The target is the bacterial thiamine biosynthesis protein ThiS: MGRLIVANRRGHQVVEWPDTDTDTEEALEQIAIAERIIEEARAHGALISKKVDGQHVLDRAPFDPEAEEYQIVAPIAGG

The starting antibody Fv, with its heavy chain (HC) and light chain (LC) each numbered sequentially, is: VH: QVQLVQSGAEVKKPGSSVKVSCKASGYAFTDYIMHWVRQAPGQGLEWMGEIAIKDDIKDYNQRFKGRVTITADESTSTAYMELSSLRSEDTAVYYCARGEYSPSDYLDIWGQGTLVTVSS VL: DIVMTQTPLSLSVTPGQPASISCRSSQSLINSYGNLYLHWYLQKPGQSPQLLIYEASNRASGVPDRFSGSGSGTDFTLKISRVEAEDVGVYYCMQNASSHFTFGQGTKLEIK

Predicted structure:
Amino acid sequence: MGRLIVANRRGHQVVEWPDTDTDTEEALEQIAIAERIIEEARAHGALISKKVDGQHVLDRAPFDPEAEEYQIVAPIAGG
Amino acid sequence: QVQLVQSGAEVKKPGSSVKVSCKASGYAFTDYIMHWVRQAPGQGLEWMGEIAIKDDIKDYNQRFKGRVTITADESTSTAYMELSSLRSEDTAVYYCARGEYSPSDYLDIWGQGTLVTVSS
Amino acid sequence: DIVMTQTPLSLSVTPGQPASISCRSSQSLINSYGNLYLHWYLQKPGQSPQLLIYEASNRASGVPDRFSGSGSGTDFTLKISRVEAEDVGVYYCMQNASSHFTFGQGTKLEIK
């Protein structure tokens, strides 16, 4: 189970997706939703961090559904 | 005027540590990412690590195996890079460089460099 | 780590003539939105590196229009339409498509 933490003006939201060894259409849709949110955030200038060995580091690579956790560091619309 | 001014050259013995400072001026220090890059004599550029200052998010090049510590002091607009357990191959010019707080984090402003010489 | 390979490693160019430098990456540097994570730097003799081209093709502020960048995926090119004496130095490509930035080996440009 991977997750994306989205901090915006509505508070913290969590988007989750199943492990990649789950190949149902629902699982693939959740993975695609998480990828879209992250890539749209990058397109609007937000930084993304990924949890590696218990610590968040800046991440610039394409979405990795094997990742444990992502976080949007700078909210969309720069504010 | 935007600039990064680094501390002066240092001569160190193997096994010791060095801490290089990088003072920023002319911009909002916490709104950017600070990077450290080194260049051994006659060699190319090697990225050492970064700090996203506002959020205190750090990452390091694994080649240094935990010998590098990057910090920032917001009150003085100064970033630091500390390299421990120095070896002769750590002789290099060490640069700080600024990156945008964005996914397109290219290094747009560089410090003047700090020569660190490690010799017995 | 993403390996960046530059060719040639050295160039000797008559002033006024064009120059071309290739940079190849071991992995694609383009994301699903078309962003290119490839940048070019010039280190003039005795100076710090300076940004020339960002995101493969955009000139940094103050960079003359004789400098141009192109490419996508894994294959990128920096071109100088007419080399001038002030263009001497070492040219580096850099990727930031992963958590660890890596540079090419550098291409030394000299005037002959």
């Amino acid at each position: 189970m991977g997750r994306l933490i989205v901090a915006n003006r509505r508070g913290h939201q969590v988007v989750e997706w199943p492990d990649t060894d789950t190949d149902t259409e629902e699982a693939l849709e959740q993975i695609a939703i998480a990828e879209r949110i992250i890539e749209e955030a990058r397109a609007h200038g937000a930084l993304i961090s990924k949890k590696v060995d218990g610590q968040h580091v800046l991440d610039r690579a394409p979405f990795d559904p094997e990742a444990e956790e992502y976080q949007i560091v700078a909210p969309i619309a720069g504010g | 005027q935007v600039q990064l001014v680094q501390s002066g050259a240092e001569v160190k013995k193997p096994g010791s540590s060095v801490k290089v400072s990088c003072k920023a001026s002319g911009y909002a220090f916490t709104d950017y990412i600070m990077h450290w890059v080194r260049q051994a004599p006659g060699q190319g550029l090697e990225w050492m690590g970064e700090i996203a200052i506002k959020d205190d998010i750090k990452d390091y090049n694994q080649r240094f195996k935990g010998r590098v510590t990057i910090t920032a002091d917001e009150s003085t607009s100064t970033a630091y890079m500390e390299l421990s357990s120095l070896r002769s191959e750590d002789t290099a010019v060490y640069y700080c460089a600024r990156g945008e707080y964005s996914p397109s984090d290219y290094l747009d402003i560089w410090g003047q460099g700090t020569l660190v010489t490690v010799s017995s | 780590d993403i390996v960046m390979t530059q060719t040639p490693l050295s160039l000797s160019v008559t002033p006024g003539q064009p120059a071309s430098i290739s940079c190849r990456s071991s992995q694609s540097l383009i994301n699903s939105y078309g962003n290119l994570y490839l940048h070019w730097y010039l280190q003039k003799p005795g100076q710090s590196p300076q940004l020339l081209i960002y995101e493969a093709s955009n000139r940094a502020s103050g960079v003359p229009d004789r400098f141009s960048g192109s490419g996508s995926g894994t294959d990128f090119t920096l071109k100088i339409s007419r080399v001038e004496a002030e263009d001497v130095g070492v040219y580096y490509c850099m990727q930031n498509a992963s958590s660890h930035f890596t540079f090419g080996q550098g291409t030394k440009l000299e005037i002959k």

Every structure and every effect on binding described here is predicted by computation, not measured.

The first mutant, HC His35→Trp + HC Ala52→Met + LC Tyr33→Ala, has far lower predicted affinity than the starting design, which remains the template for further mutations. Originally, HC His35 grazes target Arg60, HC Ala52 rests against target Leu58, and LC Tyr33 lies on Glu39 and Ala43 of the target helix. The mutant cannot be placed reliably on ThiS. Crowding by the two larger side chains and loss of the helix contact are both plausible causes, but they cannot be separated here.

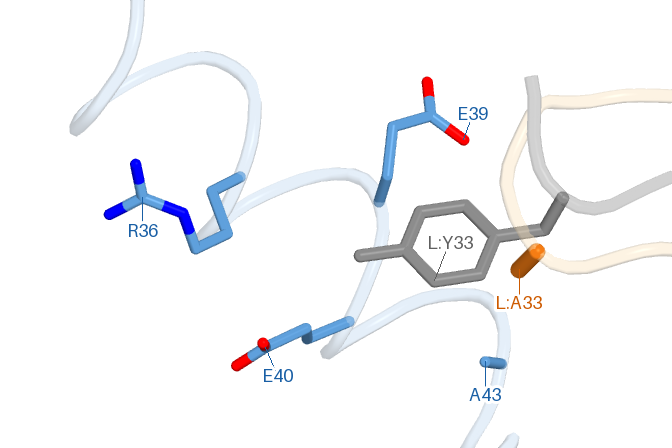
LC Tyr33→Ala is shown beside target Arg36, Glu39, Glu40 and Ala43, with the old side chain gray, the new one orange and target residues blue. Only one of the repeated predictions is pictured each time, with dashes for its possible hydrogen bonds; the text goes by what most predictions agree on, which may be fewer bonds.

HC Pro103→Tyr, in CDR-H3, lowers predicted affinity and is set aside. The proline sits against target Arg42, Gly45 and Ala46, where the helix gives way to a loop. Tyrosine keeps the first two contacts but lets go of Ala46, so on this template the larger ring appears to bring nothing in return.

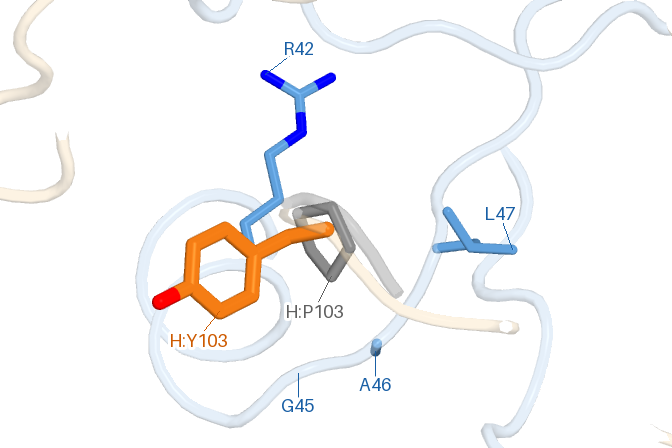
HC Pro103→Tyr is shown with target Arg42, Gly45, Ala46 and Leu47.

With HC Glu50→Arg + HC Ile57→Leu + LC Tyr37→Ala, predicted affinity is much lower, and no dependable complex emerges. In the template, HC Glu50 touches target Leu58 and forms a salt bridge with Arg60, HC Ile57 covers target Val57 and Leu58, and LC Tyr37 has no consistent partner on ThiS. The charge reversal is the natural suspect, since it would set one arginine against another, though it is not tested alone.

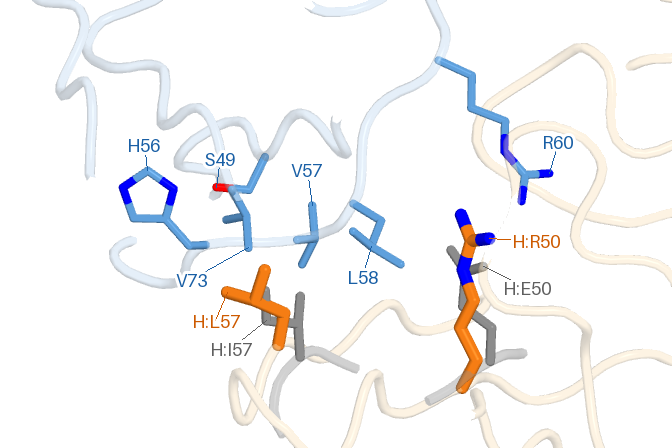
HC Ile57→Leu and HC Glu50→Arg appear with target Ser49, His56, Val57, Leu58 and Arg60.

LC Ala97→Ile sends predicted affinity far below the template's and leaves the binding geometry uncertain. This CDR-L3 alanine only brushes target Arg60 and Ala61. There may be no room for a bulky, β-branched side chain so close to that loop.

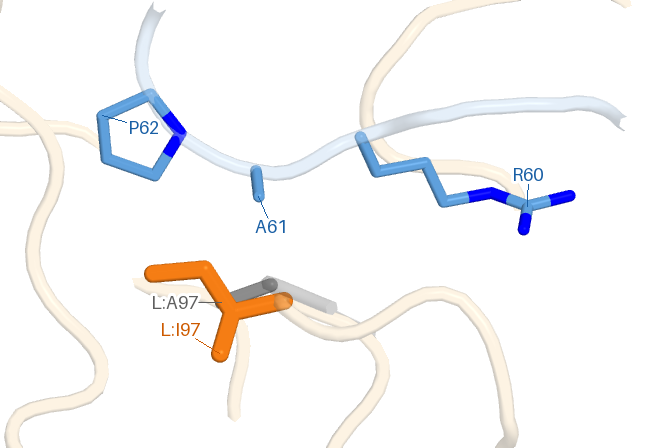
LC Ala97→Ile is drawn next to target Arg60, Ala61 and Pro62.

On its own, HC Ile57→Leu gives higher predicted affinity, and this mutant becomes the template. Where the CDR-H2 isoleucine meets target Val57 and Leu58, leucine reaches Ser49, His56 and Leu58 on the target's strands. HC Asp59 loses its contact with target Val57, but HC Lys58 gains a main-chain hydrogen bond with target Leu58. Moving the branch one carbon outward probably lets the two backbones approach and pair. The result also suggests that the leucine alone was not behind the earlier triple mutant's decline.

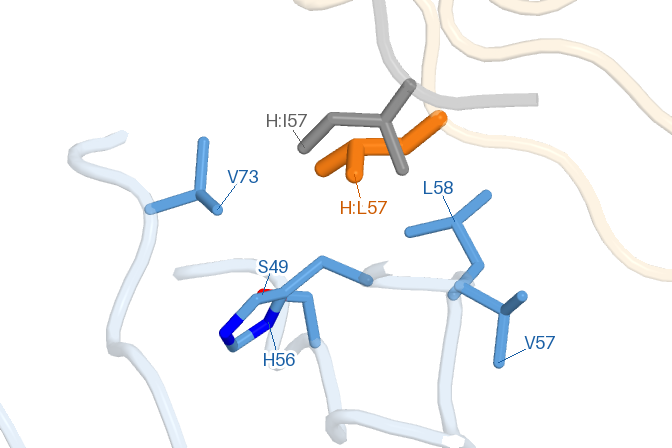
HC Ile57→Leu is shown among target Ser49, His56, Val57, Leu58 and Val73.

LC Ser98→Tyr leaves predicted affinity about the same and is not kept. Serine is at the edge of contact with target Arg60, while tyrosine lies against Ala61 and Pro62. Aromatic rings often pair well with proline, yet this added packing brings no evident benefit.

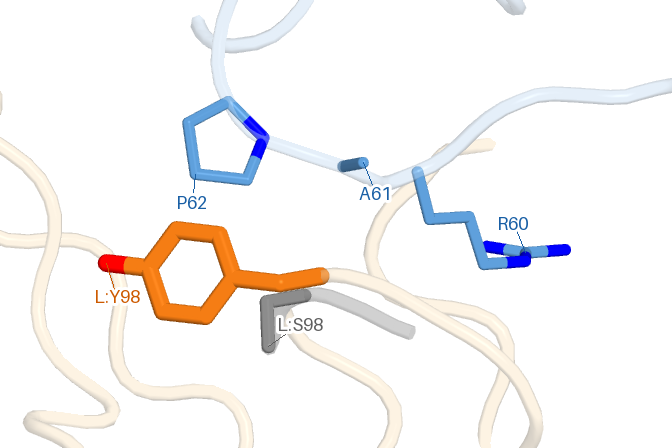
LC Ser98→Tyr appears beside target Arg60, Ala61 and Pro62.

Predicted affinity is essentially unchanged by HC Glu100→Gln, so the template stands. Neither side chain holds a steady contact with ThiS, which fits the indifference to charge. A hydrogen bond appears elsewhere, from LC Ser99 to the backbone of target Ala61, without shifting the outcome.

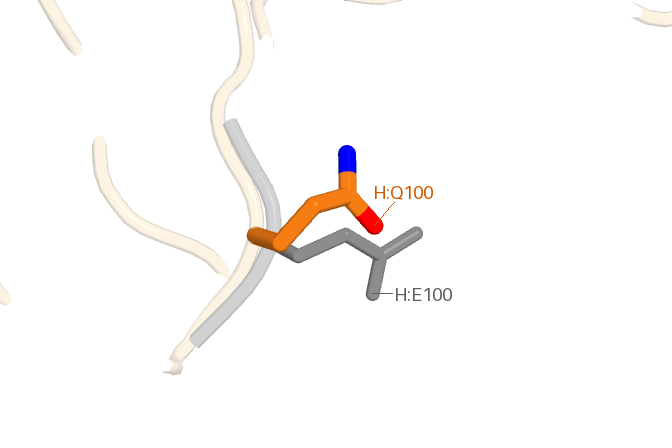
HC Glu100→Gln is shown with no target residue near enough to draw.

HC Pro103→Tyr, now in the presence of HC Leu57, raises predicted affinity and joins the template. The tyrosine contacts target Arg42, Gly45 and Arg60, and its backbone hydrogen-bonds to the Gly45 backbone and to Arg60. Its neighbours engage too: HC Tyr101 pairs main chain to main chain with target Ile76, and HC Ser102 bonds to the backbone of target Gly45. HC Leu57 picks up target Val57, while HC Ala52 leaves target Leu58.

Replacing proline frees a backbone NH and relaxes the loop, which could suit a target surface with exposed peptide groups. Yet the same mutation lowered predicted affinity alongside HC Ile57. The leucine is the only difference, and it presumably seats the Fv so that these bonds can form.

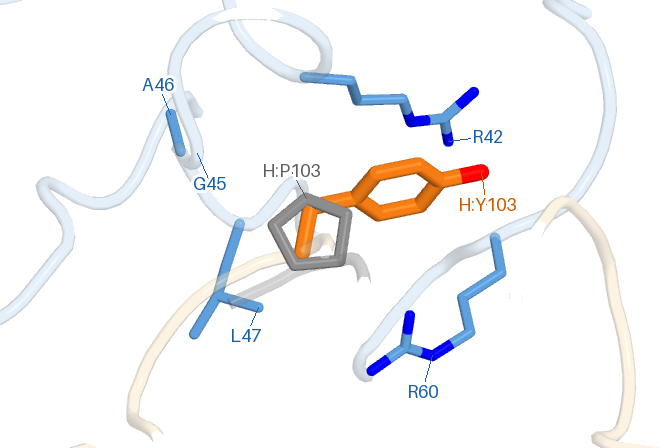
HC Pro103→Tyr is drawn with target Arg42, Gly45, Ala46, Leu47 and Arg60.

The HC Ser102→Gly mutant has far lower predicted affinity and is dropped. The serine's hydrogen bond to target Gly45 gives way to glancing contacts with Gly45, Ala46 and Leu47. The loss spreads: HC Tyr101 no longer bonds to target Ile76, HC Tyr103 comes off target Arg42, and HC Leu57 comes off target Val57. Glycine likely makes CDR-H3 too flexible to hold its shape.

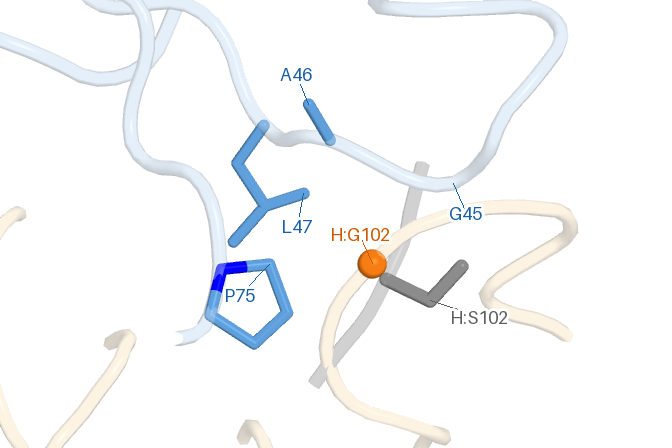
HC Ser102→Gly is shown near target Gly45, Ala46, Leu47 and Pro75.

At the same position, HC Ser102→Asp keeps predicted affinity roughly level, and serine stays. Aspartate rests against target Gly45 without the hydrogen bond. That bond therefore seems dispensable, which supports the idea that glycine's problem is conformational.

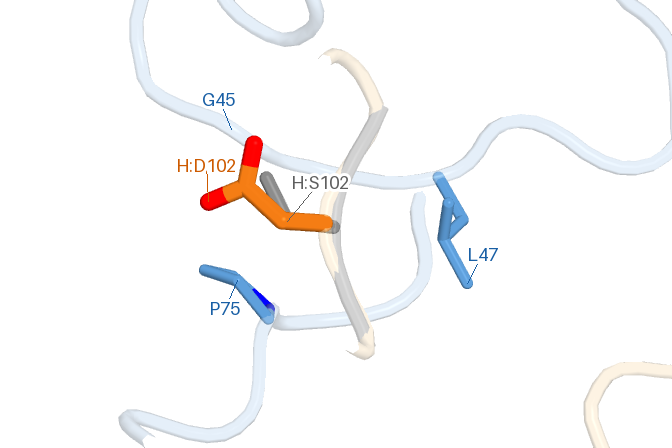
HC Ser102→Asp appears with target Gly45, Leu47 and Pro75.

For HC Asp56→Asn + HC Leu57→Ile + LC Ser99→Asn, predicted affinity falls sharply, and none of the mutations is retained. HC residue 56 makes no steady target contact in either form. LC Asn99 hydrogen-bonds to target Asp59 and the Arg60 backbone, where serine only skimmed Arg60 and Ala61. HC Ile57, however, withdraws from target Ser49 and His56, and the starting CDR-H2 contacts return. The main-chain bonds from HC Lys58 to target Leu58 and from HC Tyr101 to target Ile76 both disappear. The reversion is the likeliest cause, although the other mutations may contribute.

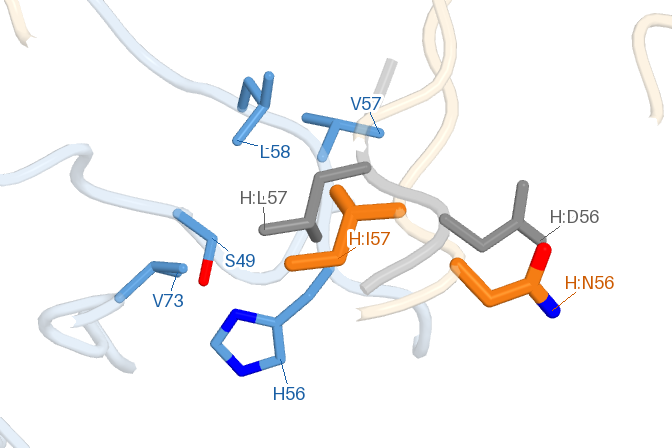
HC Leu57→Ile and HC Asp56→Asn are drawn with target Ser49, His56, Val57, Leu58 and Val73.

HC Lys58→Ile + LC Asn31→Leu + LC Ser98→Glu makes little difference to predicted affinity and is not adopted. HC Ile58 preserves the bond to target Leu58, as one would expect of an interaction between backbones. LC Leu31 loses the asparagine's faint touch on target Ala43, and LC Glu98 settles against target Pro62. Packing of HC Tyr103 against target Gly45 and of LC Tyr33 against target His44 is lost. These changes are either minor or cancel out.

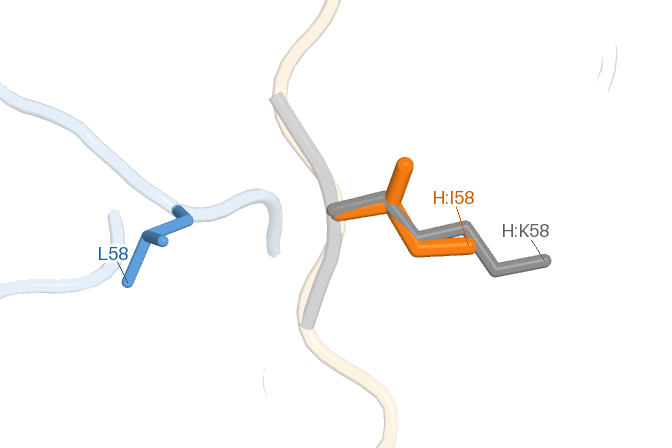
HC Lys58→Ile is shown beside target Leu58.

HC Ile33→Leu + HC Asp105→Ser + LC Ser98→Arg yields higher predicted affinity, and all three mutations pass into the template. HC Leu33 sits on target Leu47 just as isoleucine did, and LC Arg98 only grazes target Arg60 and Pro62. HC Ser105 gives up a salt bridge with target Arg60. Also gone are the hydrogen bond from HC Ser102 to target Gly45 and the contacts of HC Leu57 with target Val57 and LC Tyr33 with target His44. The contacts do not explain this gain, and no single mutation can be credited.

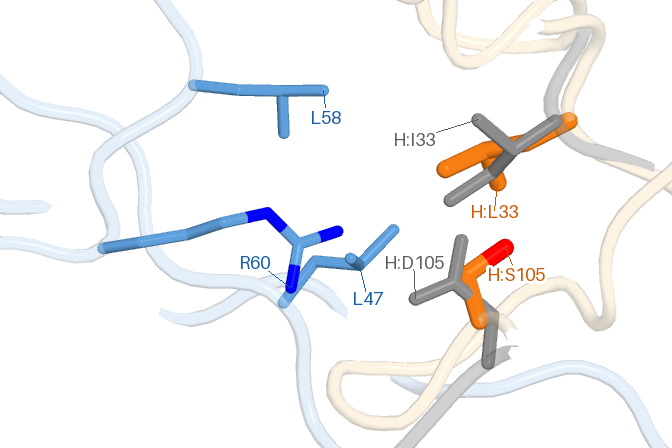
HC Ile33→Leu and HC Asp105→Ser appear with target Leu47, Leu58 and Arg60.

Repeated on this template, HC Ser102→Asp again leaves predicted affinity about where it was, and serine is retained. Both residues simply lean on target Gly45, so the site appears to accept a small polar side chain with or without a negative charge.

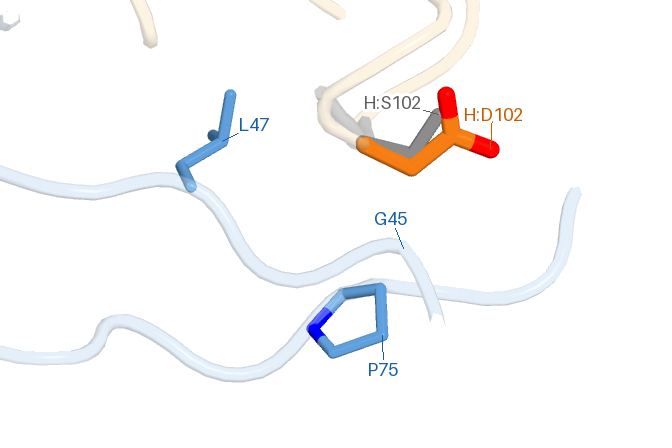
HC Ser102→Asp is drawn alongside target Gly45, Leu47 and Pro75.

The mutant HC Asp59→Gly + HC Tyr101→Trp + HC Tyr103→Arg comes out much lower in predicted affinity and is discarded. HC Gly59 retains little of the aspartate's contact with target Leu58. HC Trp101 keeps target Leu47 and spreads over Val73, Ala74 and Pro75, but loses both packing and backbone pairing with Ile76. HC Arg103 rests on target Ala43, giving up the tyrosine's interactions with Arg42, Gly45 and Arg60, perhaps because those arginines repel it. HC Asp31 also leaves target Ile76, and HC Ser102 leaves target Gly45. Any of the three mutations could contribute to the decline.

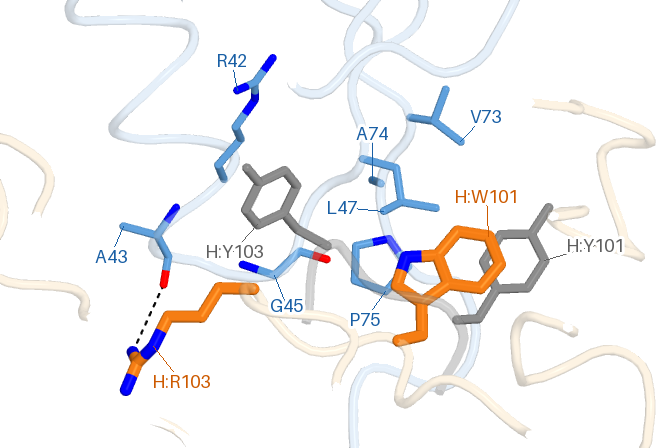
HC Tyr101→Trp and HC Tyr103→Arg are shown with target Arg42, Ala43, Gly45, Leu47, Val73, Ala74 and Pro75.

HC Lys58→Val has no appreciable effect on predicted affinity, and the template keeps lysine. The main-chain bond to target Leu58 survives, and HC Leu57 regains target Val57. As with isoleucine here, the backbone seems to matter more than the side chain.

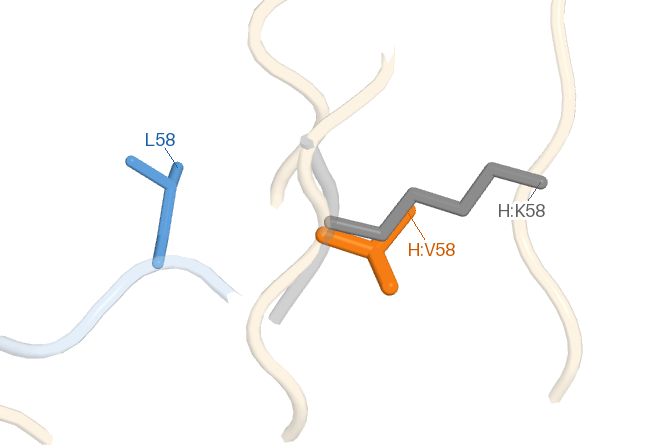
HC Lys58→Val appears next to target Leu58.

The best design overall carries HC Ile33→Leu + HC Ile57→Leu + HC Pro103→Tyr + HC Asp105→Ser + LC Ser98→Arg. Its predicted affinity is far higher than the starting design's, and its interface is modelled with confidence.

Its sequence is: VH: QVQLVQSGAEVKKPGSSVKVSCKASGYAFTDYLMHWVRQAPGQGLEWMGEIAIKDDLKDYNQRFKGRVTITADESTSTAYMELSSLRSEDTAVYYCARGEYSYSSYLDIWGQGTLVTVSS VL: DIVMTQTPLSLSVTPGQPASISCRSSQSLINSYGNLYLHWYLQKPGQSPQLLIYEASNRASGVPDRFSGSGSGTDFTLKISRVEAEDVGVYYCMQNARSHFTFGQGTKLEIK

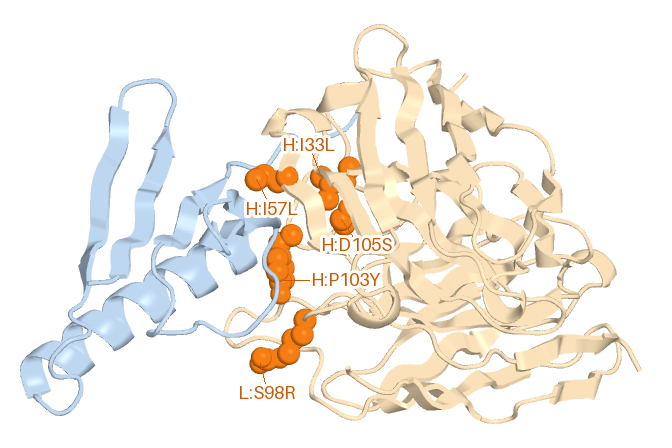
The whole final complex is shown with ThiS pale blue, the Fv pale orange and the side chains that differ from the start as orange spheres.

Against ThiS, the predictions favor a binder that pairs with exposed target backbone at Gly45, Leu58, Arg60 and Ile76 while covering the hydrophobic Leu47 and Leu58. The clearest preferences are leucine over isoleucine at HC 57 and, once that leucine is present, tyrosine over proline at HC 103. HC 102 does well with a small polar residue, serine or aspartate. HC Leu33, HC Ser105 and LC Arg98 are favored as a set.

Other positions carry the modelled interface without having been tested singly. HC Tyr101 lays an aromatic side chain on target Leu47 and Ile76, acidic HC Glu50 and aromatic LC Phe101 hold target Arg60, and LC Tyr33 covers the target helix. HC 58 tolerates different side chains, while neutralizing HC Glu100 or adding packing at LC 98 brings no clear gain.

The predictions argue against glycine at HC 102 and a bulky branched residue at LC 97. More tentatively, because the evidence comes from combined mutations, they disfavor positive charge at HC 50 or HC 103 near the target's arginines, and larger side chains at HC 35, HC 52 and HC 101.